# Designing an antibody Fv against a PEP-utilising enzyme mobile domain-containing protein

Target, a PEP-utilising enzyme mobile domain-containing protein from the Asgard group: MFITIGIQMKKLGKGLSCASDKEVIGELVFIKTVQDVIALFDNAKGRICAVEDAGTTTLGPILQDLSGVICTTGGSGSHLAIVSREYDLPCIMALDMKPKKLKSLDGKNVKIVTKDDNLGILYLVDD

Starting Fv, numbered sequentially along each chain: VH: QVQLVQSGAEVKKPGASVKVSCKASGYTFTYPVFHWVRQAPGQGLEWMGYIIPEYGYIKYNEKFKGKATMTSDTSASTAYMELSSLRSDDTAVYYCARSSIFSFPFAYWGQGTTVTVSS VL: DIVMTQSPSTLSASVGDRVTITCKASQSIYRKLAWYQQKPGKAPKLLISDATSLQSGVPSRFSGSGSGTEFTLTISSLQPDDFATYFCQQYSARATTFGQGTKLEIK

Computed backbone of the complex, before any changes:
Amino acid sequence: MFITIGIQMKKLGKGLSCASDKEVIGELVFIKTVQDVIALFDNAKGRICAVEDAGTTTLGPILQDLSGVICTTGGSGSHLAIVSREYDLPCIMALDMKPKKLKSLDGKNVKIVTKDDNLGILYLVDD
Amino acid sequence: QVQLVQSGAEVKKPGASVKVSCKASGYTFTYPVFHWVRQAPGQGLEWMGYIIPEYGYIKYNEKFKGKATMTSDTSASTAYMELSSLRSDDTAVYYCARSSIFSFPFAYWGQGTTVTVSS
Amino acid sequence: DIVMTQSPSTLSASVGDRVTITCKASQSIYRKLAWYQQKPGKAPKLLISDATSLQSGVPSRFSGSGSGTEFTLTISSLQPDDFATYFCQQYSARATTFGQGTKLEIK
Repeated sequence: MFITIGIQMKKLGKGLSCASDKEVIGELVFIKTVQDVIALFDNAKGRICAVEDAGTTTLGPILQDLSGVICTTGGSGSHLAIVSREYDLPCIMALDMKPKKLKSLDGKNVKIVTKDDNLGILYLVDD
Repeated sequence: QVQLVQSGAEVKKPGASVKVSCKASGYTFTYPVFHWVRQAPGQGLEWMGYIIPEYGYIKYNEKFKGKATMTSDTSASTAYMELSSLRSDDTAVYYCARSSIFSFPFAYWGQGTTVTVSS
Repeated sequence: DIVMTQSPSTLSASVGDRVTITCKASQSIYRKLAWYQQKPGKAPKLLISDATSLQSGVPSRFSGSGSGTEFTLTISSLQPDDFATYFCQQYSARATTFGQGTKLEIK
């Protein structure tokens, strides 16, 4: 058995994938307000944004620059999911995580793994 | 309904500086973005940069870093662009234009300010 | 920077003609493209946003199409008021860029 020396990854939760099979790593940024989006206006590349409301267009201005999105609400028909698919952006909807826990991940490196059986998995990337 | 009114034409000598103003009136979108666009005689449109006054965010086109300085006065709904060390090839019409962070196309344009640099 | 290449540079046409102006991007800009009309001595006027969305007050003879790297502006039946210079603009990157322009002249 060959074990690749790699980054330790802790499964944090799962939800509904809204994209094809993808794996992405990025720094998680928790977004609650428009001010949070403005803070990323020219600094969104490589980030994974976490939001609580799948029906808002708050991420719209930066969405095409992101590496991924995660949301604790919504489903595959949610506005955020629809627009994310338009950009071929990995996304997880209805993540099984309490909002307070999600907010605590702000600034952490995370990984999104999406599967064609509609499953999205979020990992903490230990560095 | 939204109006952008720019300061009047300027004639300058090489080496001088000029400050162009752009005053917005009429209510606009939340989180407006002011852009500056140059058009040299007989030439196309050249984006110079933007400022987001409410957040103090400025992005310059790299070509104009060191030439242009953009500022704003949110209480007066006014954006400014200063051009320094003027040369004859800075002769152009300078437009301000307005977008928002949610709708980036330039729906509103000022009338333009002609800056002429001659010895 | 994302380079926007318009063609043709100059287009001669008659009233009633169907005209097409193209714009190519050096990389995918998705649908983040606008079209502007500019008449001499005037500021540009926004015609179309998001590649296909016609601005309020713009005549329905104007239409836009395309996504990714290739886009077109079409005027289905040219009117006298349509002789002007047309510019495309990408706003996928925040360092937005314009095409070089297409001058539409009366034949």

All structures and binding effects here come from computation rather than experiment.

## Mutant 1

What comes of histidine in place of VH Tyr31 and alanine in place of VH Pro105?

The pair is predicted to improve binding and becomes the template for further substitutions. Histidine keeps tyrosine's contact with target Val34, while VH position 105 has no lasting contact either way. VH Tyr55 takes over from VH Phe102 against target Val34, and VH Tyr57 reaches target Ile38. This repacking may explain the gain.

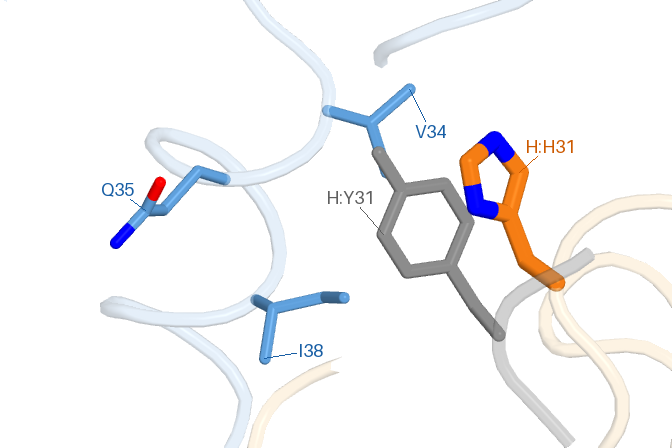
Histidine in place of VH Tyr31 near target Val34, Gln35 and Ile38, with the old side chain gray, the new orange and the target blue. These views use one predicted model apiece and draw its polar contacts as dashes; the text counts only contacts that most of the models share.

## Mutant 2

How does histidine in place of VH Lys59 fare with aspartate in place of VL Ser92?

The mutant scores far below the template. Histidine, usually uncharged, loses lysine's salt bridge to target Asp42. Aspartate keeps a backbone hydrogen bond to target Gln64 but trades serine's other bond there for one to target Tyr87. The lost charge pair is a plausible cost.

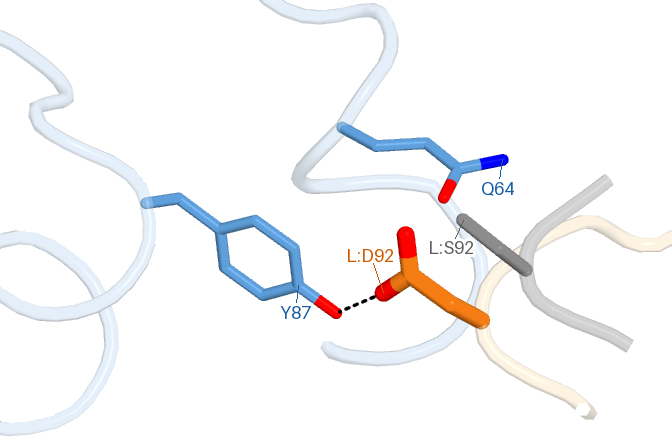
Aspartate in place of VL Ser92, near target Gln64 and Tyr87.

## Mutant 3

What about aspartate in place of VH Tyr55, arginine in place of VL Tyr30 and aspartate in place of VL Lys32?

These are predicted to impair binding severely. In the template, VH Tyr55 covers target Val34, Gln35 and Ile38, and VL Tyr30 meets target Gln64 and Tyr87. Charged groups may replace those rings poorly, but the mutant cannot be placed reliably.

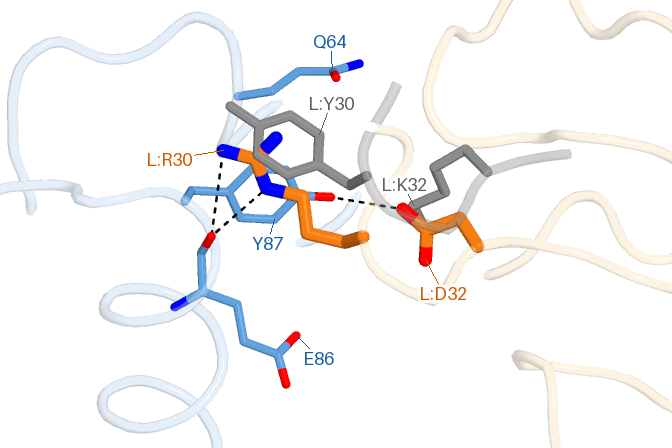
Arginine and aspartate in place of VL Tyr30 and Lys32, near target Gln64, Glu86 and Tyr87.

## Mutant 4

What follows from threonine in place of VL Ser92 and isoleucine in place of VL Arg94?

They are expected to hurt. Arginine pairs with target Asp65 and hydrogen-bonds to the backbone of target Phe41 and Pro61. Nonpolar isoleucine retains only its packing against Phe41. Threonine rests on target Gln64 without serine's hydrogen bonds.

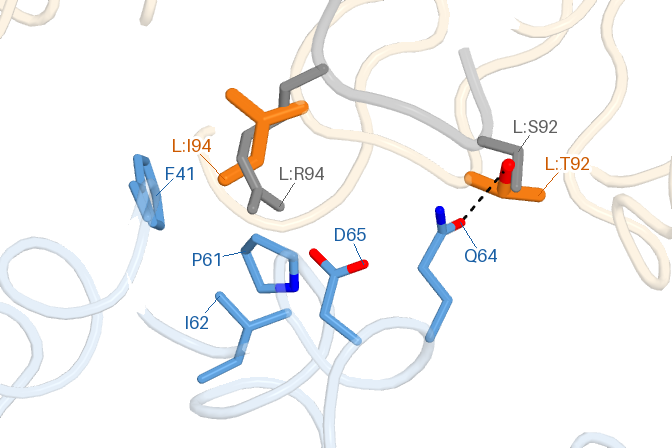
Isoleucine and threonine in place of VL Arg94 and Ser92, near target Phe41, Pro61, Gln64 and Asp65.

## Mutant 5

How do serine in place of VH Lys59 and alanine in place of VL Tyr30 perform?

They are predicted to diminish binding. Serine gives up the salt bridge to target Asp42, and alanine touches target Glu86 and Tyr87 but no longer Gln64. New packing against target Val34 and Thr58 apparently fails to compensate.

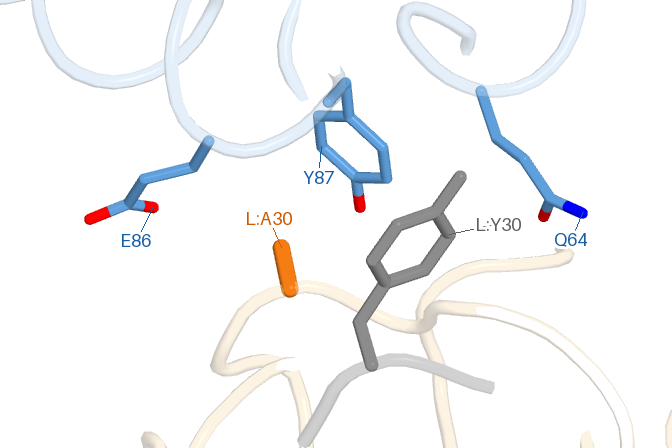
Alanine in place of VL Tyr30, near target Gln64, Glu86 and Tyr87.

## Mutant 6

What happens with leucine in place of VH Tyr57 and serine in place of VL Arg94?

The result scores far below the template. Its position on the target is uncertain, but leucine lacks a hydroxyl for bonding to target Asp42, and serine cannot form a salt bridge with target Asp65.

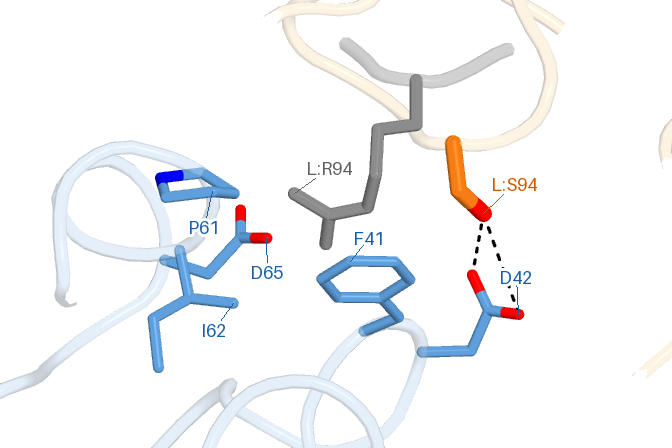
Serine in place of VL Arg94, near target Phe41, Pro61 and Asp65.

## Mutant 7

What about tryptophan in place of VH Tyr55 and methionine in place of VL Arg94?

This pair is expected to hurt badly, and no dependable complex emerges. Methionine is long but has no charge to offer target Asp65, while tryptophan might crowd the target helix around Ile38.

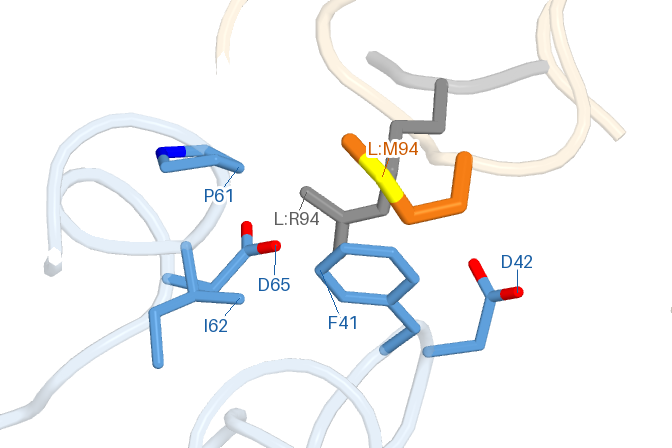
Methionine in place of VL Arg94, near target Phe41, Pro61 and Asp65.

## Mutant 8

How does isoleucine in place of VH Tyr50 fare with phenylalanine in place of both VH Tyr57 and VL Tyr30?

The trio is predicted to diminish binding sharply, leaving the new contacts uncertain. VH Tyr50 only grazes target Phe41, whereas VH Tyr57 hydrogen-bonds to target Asp42, so removing the latter's hydroxyl may contribute.

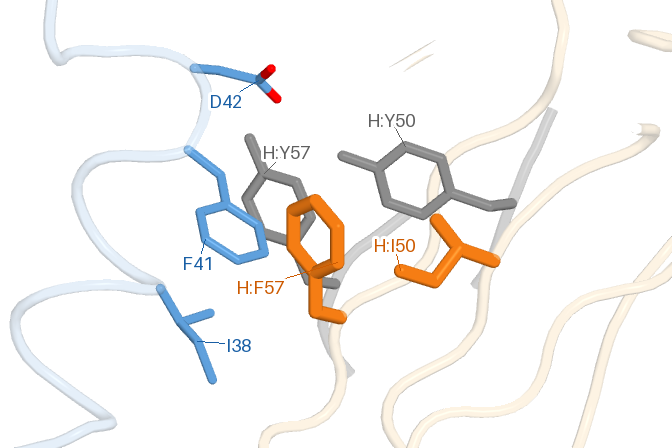
Phenylalanine and isoleucine in place of VH Tyr57 and Tyr50, near target Ile38, Phe41 and Asp42.

## Mutant 9

What comes of valine in place of VH Ile101, proline in place of VL Ala93 and serine in place of VL Thr96?

The mutant scores about level with the template, which stays. The shorter valine holds target Ile38 but loses Phe41, while proline meets target Gln64 more fully than alanine does, perhaps offsetting that. VL position 96 makes no consistent contact.

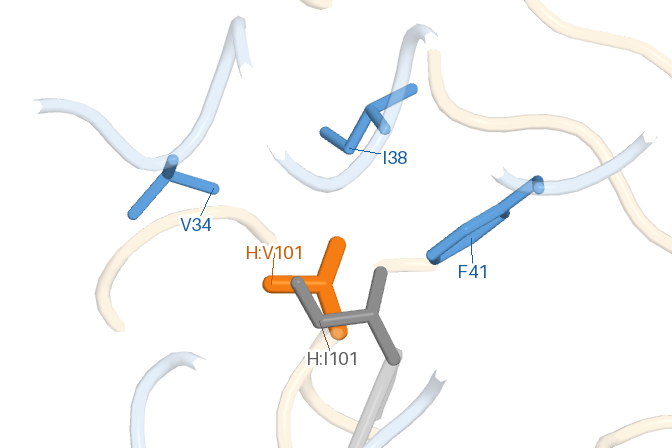
Valine in place of VH Ile101, near target Val34, Ile38 and Phe41.

## Mutant 10

What follows from tyrosine in place of VH His31 and threonine in place of VL Arg94?

They are predicted to impair binding. The restored tyrosine still meets target Val34. Threonine touches target Phe41 but loses arginine's salt bridge and backbone bonds, suggesting, as in mutant 4, that packing alone is insufficient here.

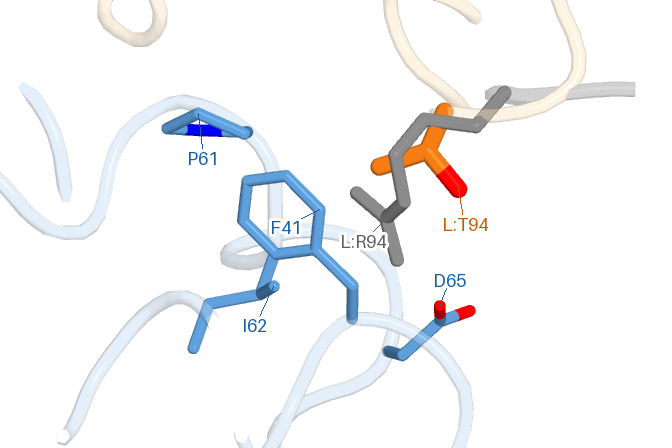
Threonine in place of VL Arg94, near target Phe41, Pro61 and Asp65.

## Mutant 11

How do alanine in place of VH Ile52 and isoleucine in place of VH Tyr57 perform?

This mutant scores far below the template, with no trustworthy placement. Both original residues lean on target Phe41. Alanine may be too short to do so, and isoleucine's side chain cannot hydrogen-bond to target Asp42.

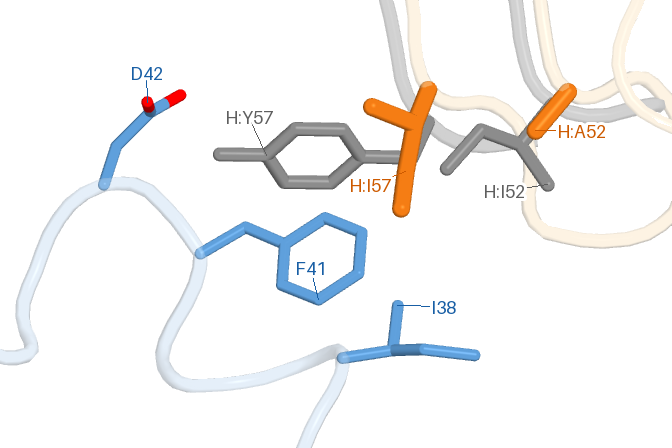
Isoleucine and alanine in place of VH Tyr57 and Ile52, near target Ile38, Phe41 and Asp42.

## Mutant 12

What about leucine in place of VH Tyr50, tyrosine in place of VH Phe102 and arginine in place of VL Lys32?

Predicted binding is about the same, so the template stands. Leucine gives up only a marginal contact with target Phe41. The new tyrosine meets target Thr58 instead of Pro61, and arginine settles against target Tyr87, which lysine merely brushes.

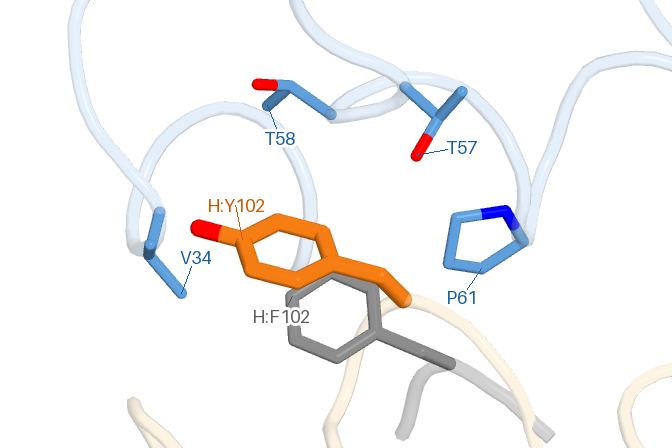
Tyrosine in place of VH Phe102, near target Val34, Thr58 and Pro61.

## Mutant 13

What happens with asparagine in place of VH Tyr55, phenylalanine in place of VH Tyr57 and alanine in place of VL Tyr30?

They are expected to hurt greatly. The modelled complex is unreliable, but the substitutions remove rings that cover target Val34 and Tyr87, plus a hydroxyl facing target Asp42.

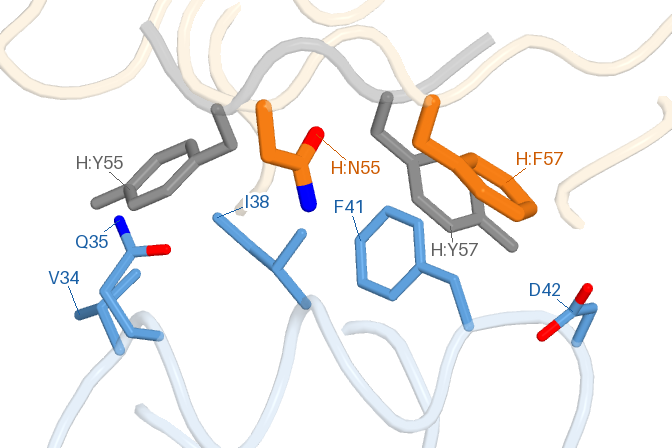
Phenylalanine and asparagine in place of VH Tyr57 and Tyr55, near target Val34, Ile38 and Asp42.

## Mutant 14

How does arginine in place of VH Tyr57 fare with serine in place of VH Phe102?

The pair is predicted to impair binding heavily. Arginine could in principle pair with target Asp42, while serine removes the ring lying on target Pro61. Without a credible structure, the cause stays unresolved.

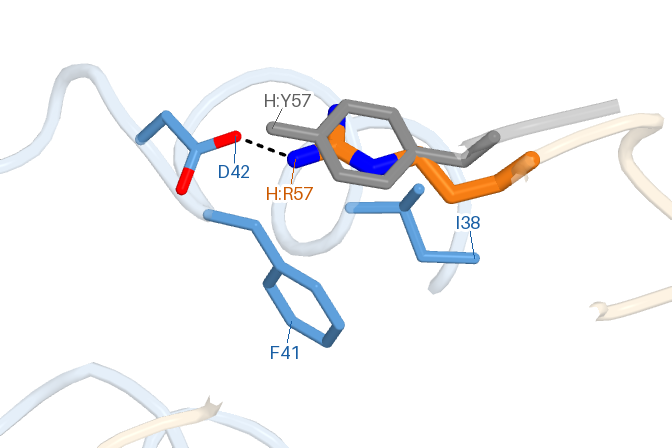
Arginine in place of VH Tyr57, near target Ile38, Phe41 and Asp42.

## Mutant 15

What comes of tryptophan in place of VH Tyr55, glutamine in place of VL Arg31 and threonine in place of VL Ser92?

The combination scores far below the template and cannot be positioned with confidence. Glutamine lacks the charge for arginine's salt bridge to target Glu86. The two bulkier residues may disturb contacts at target Ile38 and Gln64.

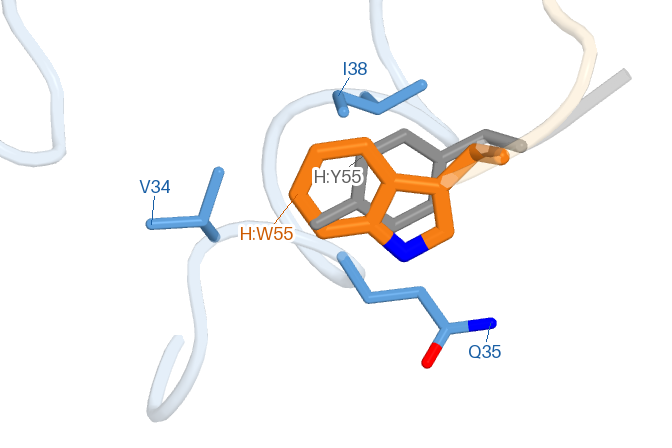
Tryptophan in place of VH Tyr55, near target Val34, Gln35 and Ile38.

## Mutant 16

What about tyrosine in place of both VH His31 and VH Ile101, with phenylalanine in place of VL Arg94?

These are predicted to diminish binding steeply, and the new contacts are unclear. Phenylalanine cannot reproduce arginine's polar bonds, and tyrosine may be too large for isoleucine's spot against target Ile38 and Phe41.

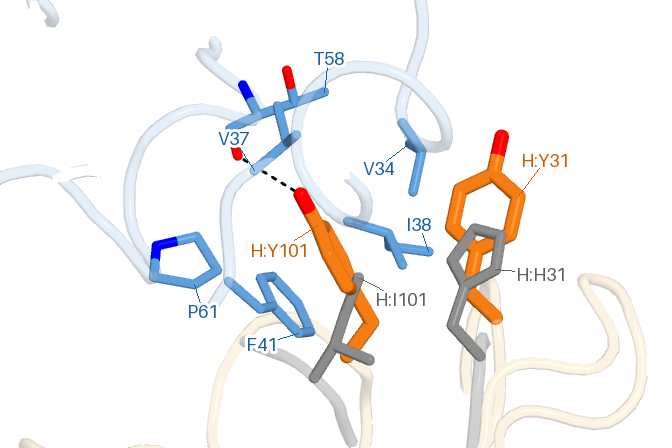
Tyrosine in place of VH Ile101 and His31, near target Val34, Ile38 and Phe41.

## Mutant 17

What follows from serine in place of VH Phe29, lysine in place of VH Tyr57 and proline in place of VL Ala93?

The trio is predicted to boost binding and becomes the template. Lysine keeps tyrosine's contact with target Ile38, loses Phe41 and exchanges hydrogen bonds to Asp42 for a salt bridge. Proline nestles against target Gln64 and Asp65, while VH position 29 makes no lasting contact.

The salt bridge and added packing may both help, but neither is tested alone. Alongside other substitutions, the same proline brings no net gain in mutant 9, and a positive charge at VH position 57 accompanies a large drop in mutant 14.

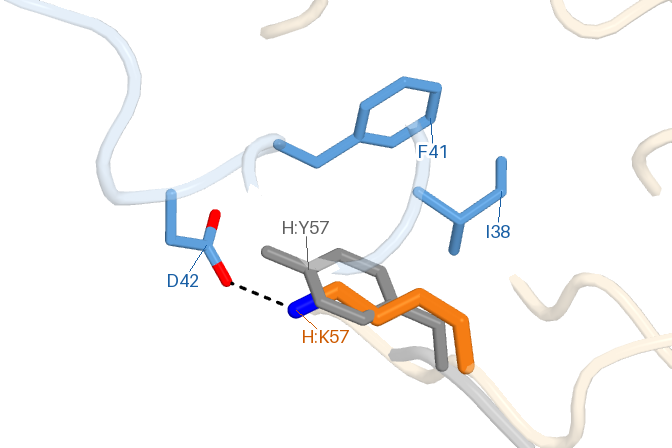
Lysine in place of VH Tyr57, near target Ile38, Phe41 and Asp42.

## What the target wants

Mutant 17 is the best design, carrying VH Ser29, His31, Lys57 and Ala105 with VL Pro93. It scores far above the starting Fv, and its interface is predicted with moderate confidence.

Final sequence: VH: QVQLVQSGAEVKKPGASVKVSCKASGYTSTHPVFHWVRQAPGQGLEWMGYIIPEYGKIKYNEKFKGKATMTSDTSASTAYMELSSLRSDDTAVYYCARSSIFSFAFAYWGQGTTVTVSS VL: DIVMTQSPSTLSASVGDRVTITCKASQSIYRKLAWYQQKPGKAPKLLISDATSLQSGVPSRFSGSGSGTEFTLTISSLQPDDFATYFCQQYSPRATTFGQGTKLEIK

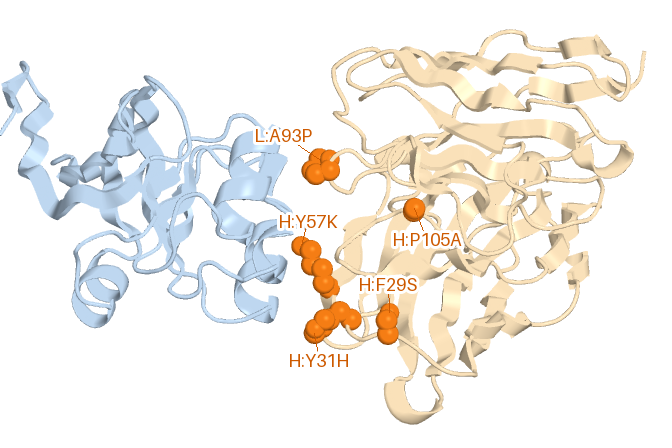
The final complex, with the target pale blue, the binder pale orange and side chains that differ from the start as orange spheres.

Because every mutant combines substitutions, preferences at single positions are inferences. The predictions favor rings and branched nonpolar side chains over the target's helical Val34, Ile38 and Phe41, supplied by VH His31, Tyr55, Ile52 and Ile101. VH Phe102 adds a ring against target Pro61. Around target Gln64 and Tyr87, VL Tyr30 and Pro93 provide packing, while VL Ser92 and Lys32 provide hydrogen bonds.

They also favor positive charges opposite the target's aspartates: VH Lys57 and Lys59 for Asp42, and VL Arg94 for Asp65 and the nearby backbone. They argue against replacing VL Arg94, VL Tyr30, VH Tyr55 or VH Lys59, and against a purely nonpolar side chain at VH position 57, since every mutant with such a substitution scores below its template.